# Single-residue edits to an antibody Fv modelled against a bacterial nucleotidyltransferase family protein

The starting design is an antibody Fv that sits on a largely helical surface of its target, a bacterial nucleotidyltransferase family protein. All structures and effects on binding are computed, so they are plausible estimates rather than measurements.

Target: MNLMKILQNKKEEILSIAQSHGAISLRLFGSLARGDDHPESDIDFLVEMEPGRSLLDLIAMKHEIEDLIHKKVDVLTEQALSPYIRKDVLRDSIAL

Starting design: VH: EVKLVESEGGLVQPGSSMKFSCTASGFRFKVYDMAWVRQVPGKGLEWVANIGGLSGSTDYLDSLKSRFIISRDNAKNILYLQMSSLKSEDTATYYCARLSVSGAFEYWGQGTTLTVSS VL: DIVMTQSQKFMSTSVGDRVSVTCKASQNIDDDLAWYQQKPGQSPKALIYSASERFSGVPDRFTGSGSGTDFTLTINNVQSEDLAYFCQQSYDDKLTFGGGTKLEIK

Predicted complex (target, then binder):
Amino acid sequence: MNLMKILQNKKEEILSIAQSHGAISLRLFGSLARGDDHPESDIDFLVEMEPGRSLLDLIAMKHEIEDLIHKKVDVLTEQALSPYIRKDVLRDSIAL
Amino acid sequence: EVKLVESEGGLVQPGSSMKFSCTASGFRFKVYDMAWVRQVPGKGLEWVANIGGLSGSTDYLDSLKSRFIISRDNAKNILYLQMSSLKSEDTATYYCARLSVSGAFEYWGQGTTLTVSS
Amino acid sequence: DIVMTQSQKFMSTSVGDRVSVTCKASQNIDDDLAWYQQKPGQSPKALIYSASERFSGVPDRFTGSGSGTDFTLTINNVQSEDLAYFCQQSYDDKLTFGGGTKLEIK
């Protein structure tokens, strides 16, 4: 089963996990968003967090999503992106 | 730690009804698909039904669809199996299981035995 | 329905041996296959998903291989307990199991 199909099948569940940890929005970026992913590719999420949330919320979100789908996940905020790629990532990111 | 605990089994007569529950802990229950799988003594395993996490969508073994109902209470972390018009063929150990996205049954309860005998 | 066949119901082996348990699907199921271990009186334990991927905590002496219709669970360094092994397909929405293979340990 390809990565995008897994994500679509579990979309509401992934959003529920993210929201429980304070996510306002959750978007895809990286190879999956560009359409050049492989079965072993990481799934890269770009997240916007409510005020007052910490790195522990991102770590918990990552682990819970990984447990649900058995695929490696990275969860990053806009501020965690390199300034040199930030505009490109934001432009190319897609809604889950 | 993931834990699944089925309710007490029983001995019932043909034509009776029975309801099993399974209490889940150690994980965010509402985001996982759940299932019932049964095992007839000395025989193999047979999938009974599954139910989606948030969607609540259900699938059943065709031969059981008219008599068995799977349901869940996401607020209480409980999975249910309502069985009606029970037959001797339904005699088995019933397992509560958590279904992975790959379609495997990743975690299993200890099982609960239903005996249907005249 | 997709029929999963484990042609060997019993296999004799010894502690420390390498054994292969086979499972054949009645049609192509890609890699949508899982393997389970069951000890007497216990519930099944999941070993392998997607034909070759181990679940967390499963020792690497368990190796899944194959795709399509022919699948193998290879067990290195067989332990001293009587154990049963089952395959299961998830290619369609019926989730059928093989009949099982029991290792008899000398």

Binder residues carry the prefix H: (heavy chain) or L: (light chain), and target residues have none. Numbering is sequential along each chain.

In CDR-H1, H:Arg28 pairs with Glu64 and hydrogen-bonds to Ser20, H:Val31 rests against Glu13 and Ile17, and H:Tyr32 meets Leu68. H:Asp33 forms a salt bridge with Lys10 while lying near the like-charged Glu13. H:Leu54 in CDR-H2 covers Glu12 and Glu13, and H:Val101 in CDR-H3 touches Lys10 and Ile69. H:Glu106, L:Tyr49 and L:Phe55 gather around the target loop residue His70.

Each step edits the incumbent, the best design up to that point.

## Step 1: L:F55A

L:Phe55, which lies against His70 from CDR-L2, becomes alanine. The variant ranks lower than the incumbent. Alanine makes no lasting target contact, probably because a methyl group cannot span the gap to the imidazole.

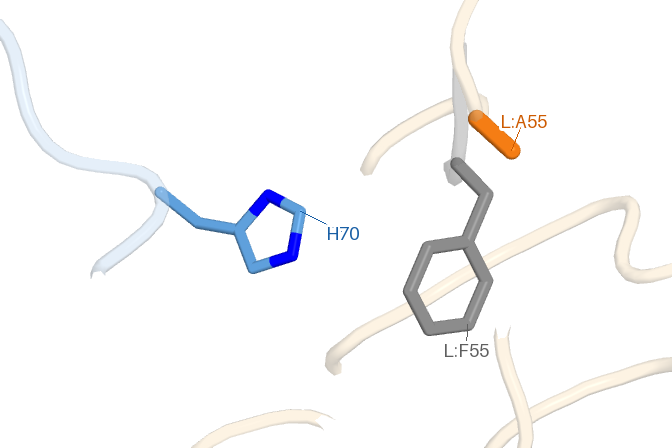
L:F55A beside His70, with the old side chain in gray, the new one in orange and target residues in blue. Here and below, any dashes link polar atoms that lie close in one sampled model; some don't hold up in repeat predictions, and the text doesn't count them.

## Step 2: H:Y32L

Leucine replaces H:Tyr32, which touches Leu68 and hydrogen-bonds to its backbone. Predicted affinity is lower. Leucine still touches Leu68 but lacks the hydrogen bond, while Asp67 gains a salt bridge to H:Arg98 and a like-charged neighbour in H:Glu106. A branched side chain may fit here less well than a flat ring.

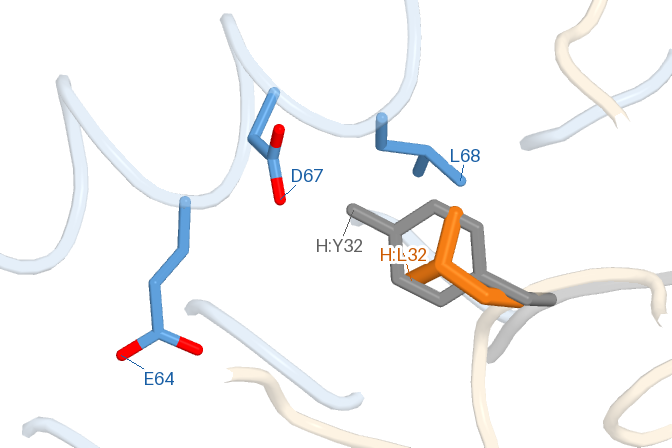
H:Y32L with Glu64, Asp67 and Leu68.

## Step 3: H:L54G

H:Leu54, lying across Glu12 and Glu13, becomes glycine. This design ranks far lower. The backbone hydrogen bond to Glu13 survives but the packing disappears, suggesting that nonpolar contact with the glutamates' methylene groups matters.

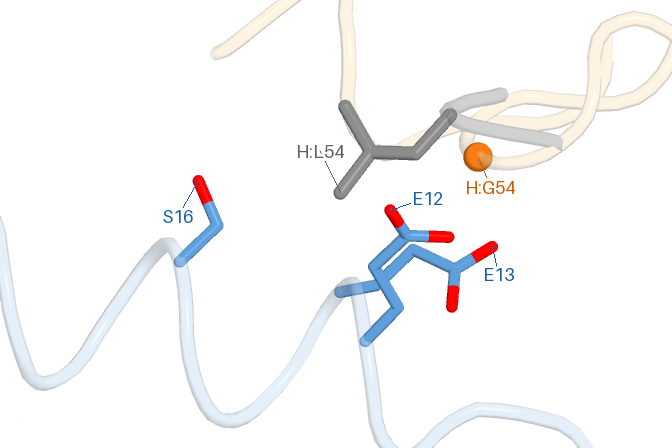
H:L54G with Glu12, Glu13 and Ser16.

## Step 4: L:F55W

The L:Phe55 ring against His70 is exchanged for tryptophan. The variant outperforms the starting design in silico and becomes the incumbent. Tryptophan keeps the contact, although H:Glu106 loses its hydrogen bond to His70. Together with the alanine result, this suggests that a broader aromatic face suits the histidine.

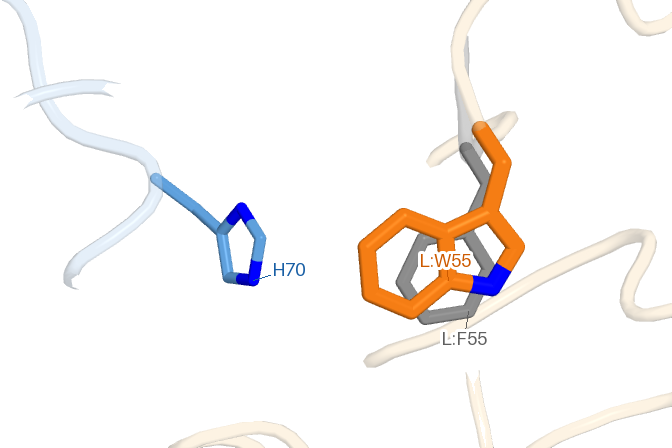
L:F55W beside His70.

## Step 5: H:V31N

Asparagine replaces H:Val31, which nestles against Glu13 and Ile17. Predicted affinity is far lower. The binder can no longer be placed reliably, so its contacts are unknown. One possibility is that a polar amide is costly to bury against Ile17.

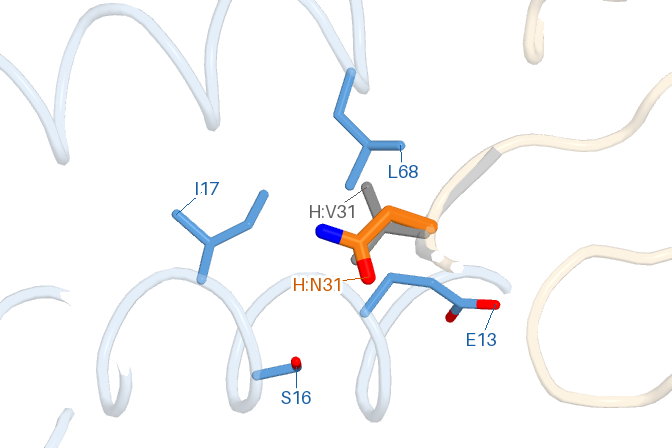
H:V31N with Glu13, Ser16, Ile17 and Leu68.

## Step 6: H:R28Y

H:Arg28, which in the incumbent pairs with Glu64 and hydrogen-bonds to Ser20 and His21, becomes tyrosine. The variant underperforms in silico. Tyrosine lies along Ser16, Ile17 and Ser20 and hydrogen-bonds to Ser16, which apparently does not make up for arginine's charge pair and polar network.

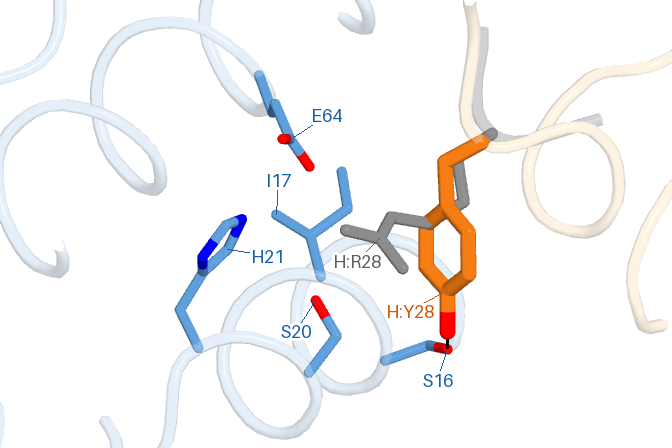
H:R28Y with Ser16, Ile17, Ser20, His21 and Glu64.

## Step 7: H:L54W

Tryptophan takes the place of H:Leu54 over Glu12 and Glu13. The design ranks far lower, and its modelled placement is uncertain. The indole may be too bulky; given the glycine result, the site seems to prefer an intermediate size.

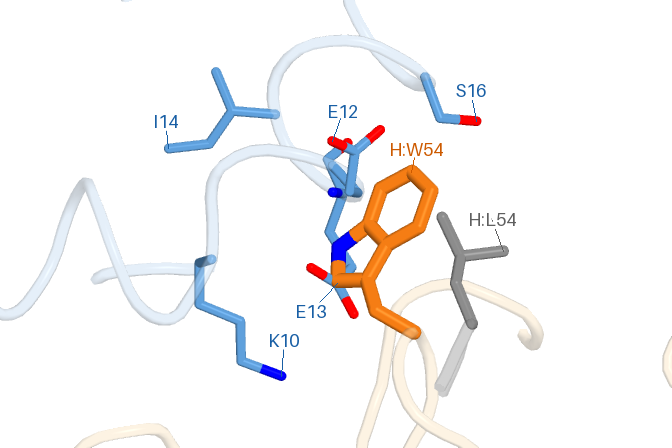
H:L54W laid onto the incumbent's pose, with Lys10, Glu12, Glu13, Ile14 and Ser16.

## Step 8: H:S55G

H:Ser55, which only grazes Glu13, becomes glycine. Predicted affinity is far lower. Glycine brushes Glu12 and Glu13, and H:Ser100 now meets His70, but these contacts do not explain the drop. Added flexibility might unsettle the loop that carries H:Leu54.

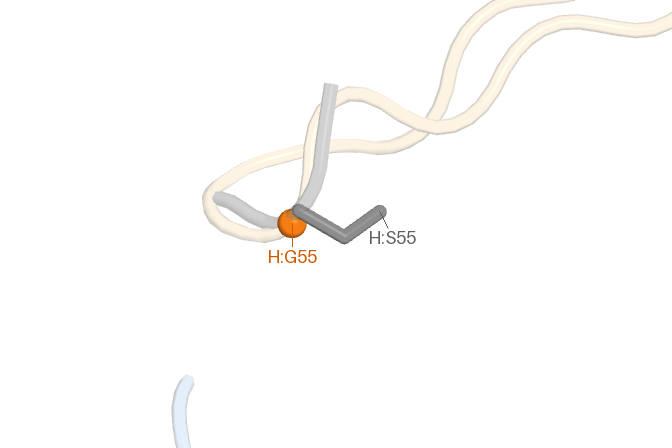
H:S55G, with no target residue near enough to be drawn.

## Step 9: H:Y32K

Lysine replaces H:Tyr32, which now rests on Asp67 and Leu68 and retains its hydrogen bond to the Leu68 backbone. The variant underperforms by a wide margin in silico, and no dependable binding geometry emerges. Despite the nearby acidic residues, a flexible cation seems a poor substitute for the ring.

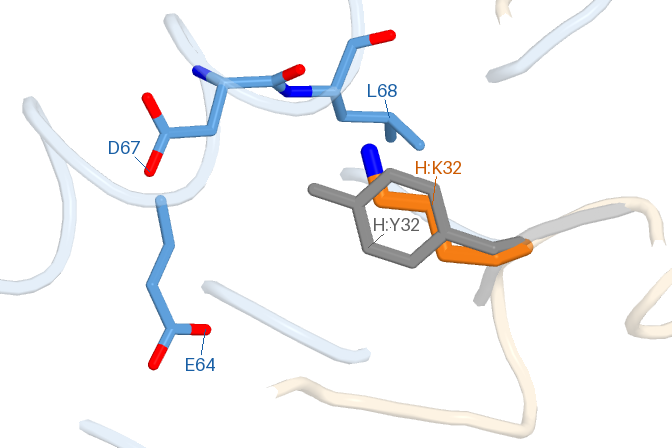
H:Y32K laid onto the incumbent's pose, with Glu64, Asp67 and Leu68.

## Step 10: H:S55T

H:Ser55, at the edge of contact with Glu13, becomes threonine. The ranking is essentially unchanged, and serine stays. Threonine is similarly peripheral, while the hydrogen bonds from H:Arg28 to His21 and from H:Tyr32 to Leu68 drop out. Either small hydroxyl residue may support the loop in a way glycine cannot.

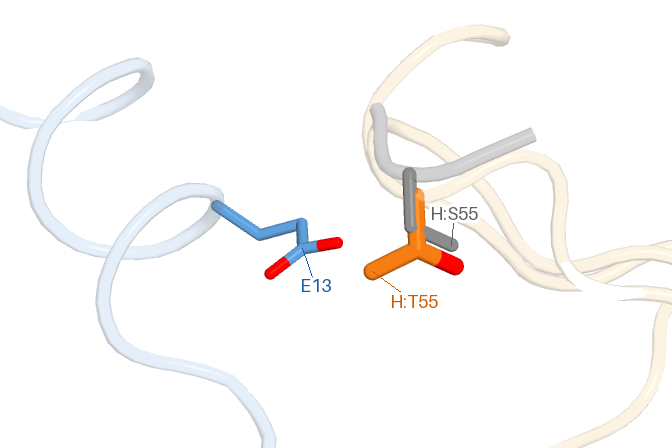
H:S55T beside Glu13.

## Step 11: H:V101Y

Tyrosine replaces H:Val101, which sits against Lys10 and Ile69. The result ranks far lower. Tyrosine keeps both partners and also reaches Met1, Ile6 and His70. The wider contact may reflect crowding of a space better suited to a compact residue.

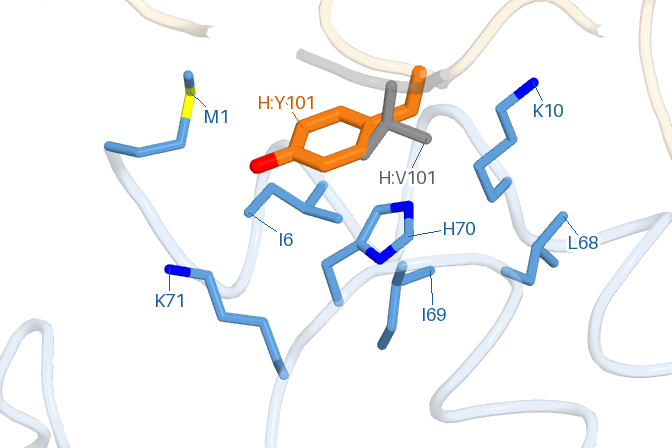
H:V101Y with Met1, Ile6, Lys10, Leu68, Ile69, His70 and Lys71.

## Step 12: L:Y49I

The framework residue L:Tyr49, now only skimming His70, becomes isoleucine. Predicted affinity is about the same, so the edit is not kept. Isoleucine has no persistent target contact. Elsewhere, hydrogen bonds form from the H:Val31 backbone to Lys10 and from H:Glu106 to His70, while that from H:Arg28 to His21 is lost. The tyrosine probably contributes little.

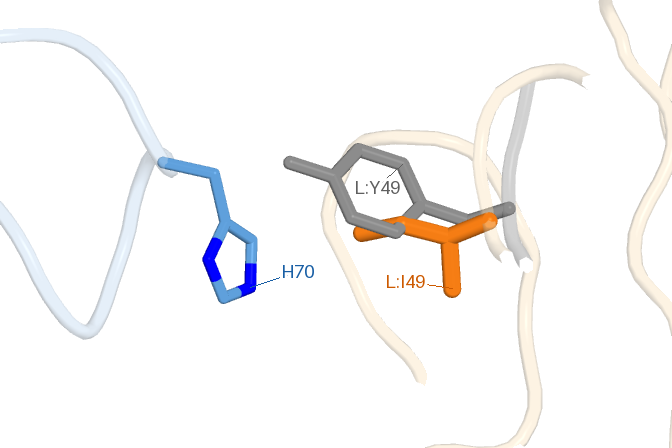
L:Y49I beside His70.

## Step 13: H:S102F

H:Ser102 in CDR-H3, which has no stable target partner, becomes phenylalanine. Predicted affinity is higher, and the edit joins L:F55W in the incumbent. The ring reaches His70, likely giving the imidazole another aromatic partner alongside L:Trp55.

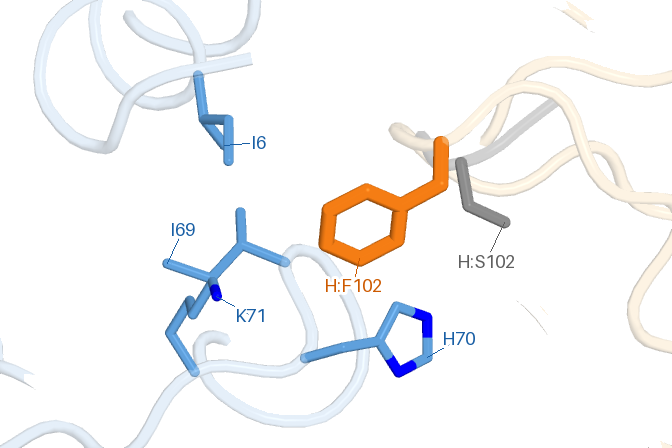
H:S102F with Ile6, Ile69, His70 and Lys71.

## Step 14: H:Y32H

Histidine replaces H:Tyr32, which contacts Asp67 and Leu68 and hydrogen-bonds to the latter's backbone. The variant ranks higher and becomes the incumbent. Histidine packs against both residues without the hydrogen bond, H:Arg98 gains a salt bridge to Asp67, and H:Val101 loses contact with Ile69. The same bridge appeared with leucine in an earlier background, so it is unlikely to be the whole explanation. A smaller ring may admit the bridge while preserving flat packing.

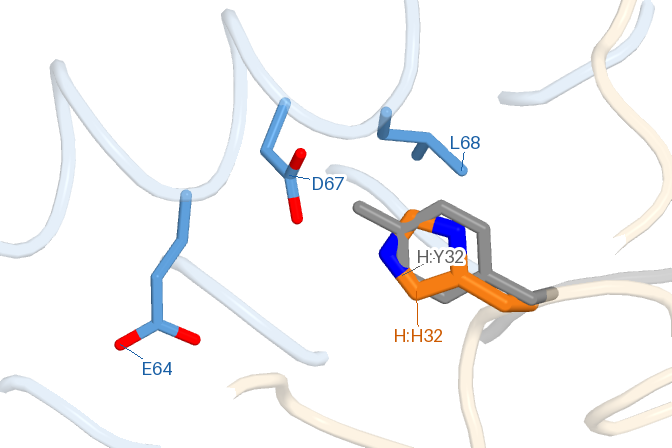
H:Y32H with Glu64, Asp67 and Leu68.

## Step 15: H:V31I

H:Val31, against Glu13 and Ile17, is lengthened to isoleucine. This design underperforms the incumbent in silico. Isoleucine additionally reaches Leu68, H:Val101 regains Ile69, and H:Phe102 touches Lys71. These gains do not account for the result, though the extra carbon may strain a close fit.

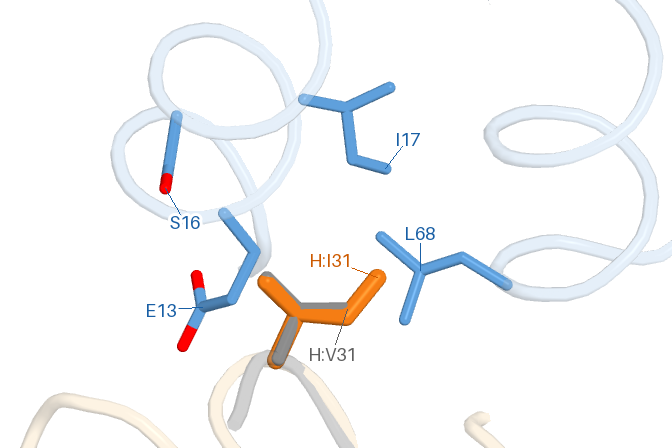
H:V31I with Glu13, Ser16, Ile17 and Leu68.

## Step 16: H:F102I

Isoleucine replaces H:Phe102, which leans on His70. Predicted affinity is lower. Although H:Val101 recovers Ile69, isoleucine, like the original serine, holds no consistent target contact. Hydrophobicity alone appears insufficient without the ring's reach or shape.

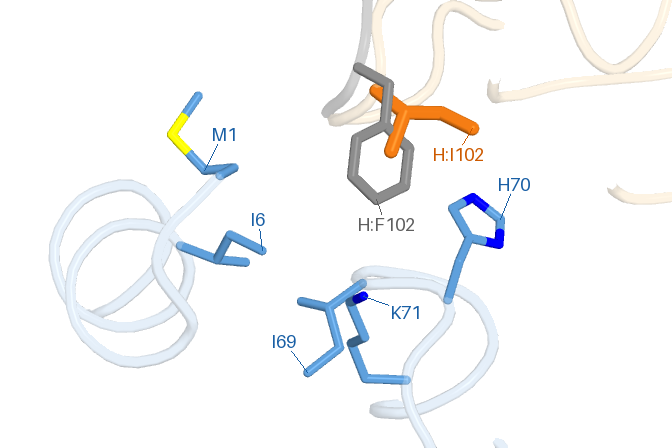
H:F102I with Met1, Ile6, Ile69, His70 and Lys71.

## H:Y32H + H:S102F + L:F55W

The best design overall carries these three edits. It ranks far higher than the starting design, and its interface is predicted with confidence.

Final design: VH: EVKLVESEGGLVQPGSSMKFSCTASGFRFKVHDMAWVRQVPGKGLEWVANIGGLSGSTDYLDSLKSRFIISRDNAKNILYLQMSSLKSEDTATYYCARLSVFGAFEYWGQGTTLTVSS VL: DIVMTQSQKFMSTSVGDRVSVTCKASQNIDDDLAWYQQKPGQSPKALIYSASERWSGVPDRFTGSGSGTDFTLTINNVQSEDLAYFCQQSYDDKLTFGGGTKLEIK

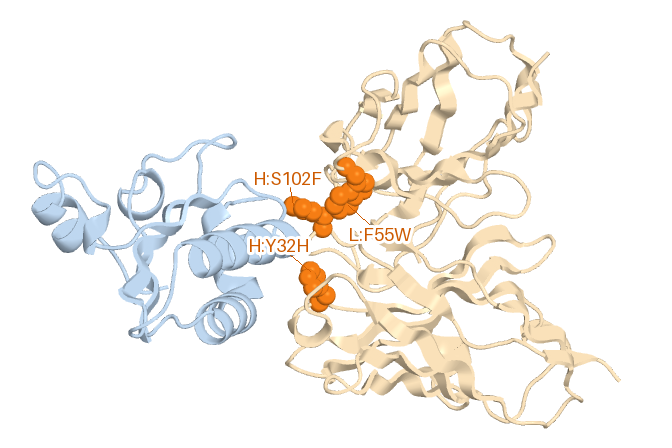
The whole final complex, with the target in pale blue, the binder in pale orange and the side chains that differ from the start as orange spheres.

## What this target wants from a binder

The predictions favor aromatic side chains around His70, namely L:Trp55 and H:Phe102, with H:Glu106 adding a hydrogen bond in the final model. Over Asp67 and Leu68 they favor the compact ring of H:His32, ahead of tyrosine, leucine or lysine.

Along the helix bearing Lys10, Glu12, Glu13 and Ile17, they favor modestly sized aliphatic residues: H:Val31, H:Leu54 and H:Val101. Complementary charges complete the modelled interface, pairing H:Arg28 with Glu64, H:Asp33 with Lys10 and H:Arg98 with Asp67, although only the first pair is probed by a direct edit.

H:Ser55 tolerates threonine and L:Tyr49 tolerates isoleucine. The predictions argue against enlarging the three aliphatic residues, placing asparagine at H:31, putting glycine at H:54 or H:55, trading H:Arg28 for tyrosine, or removing the rings at H:32, H:102 and L:55. Touching more of the target does not by itself raise predicted affinity.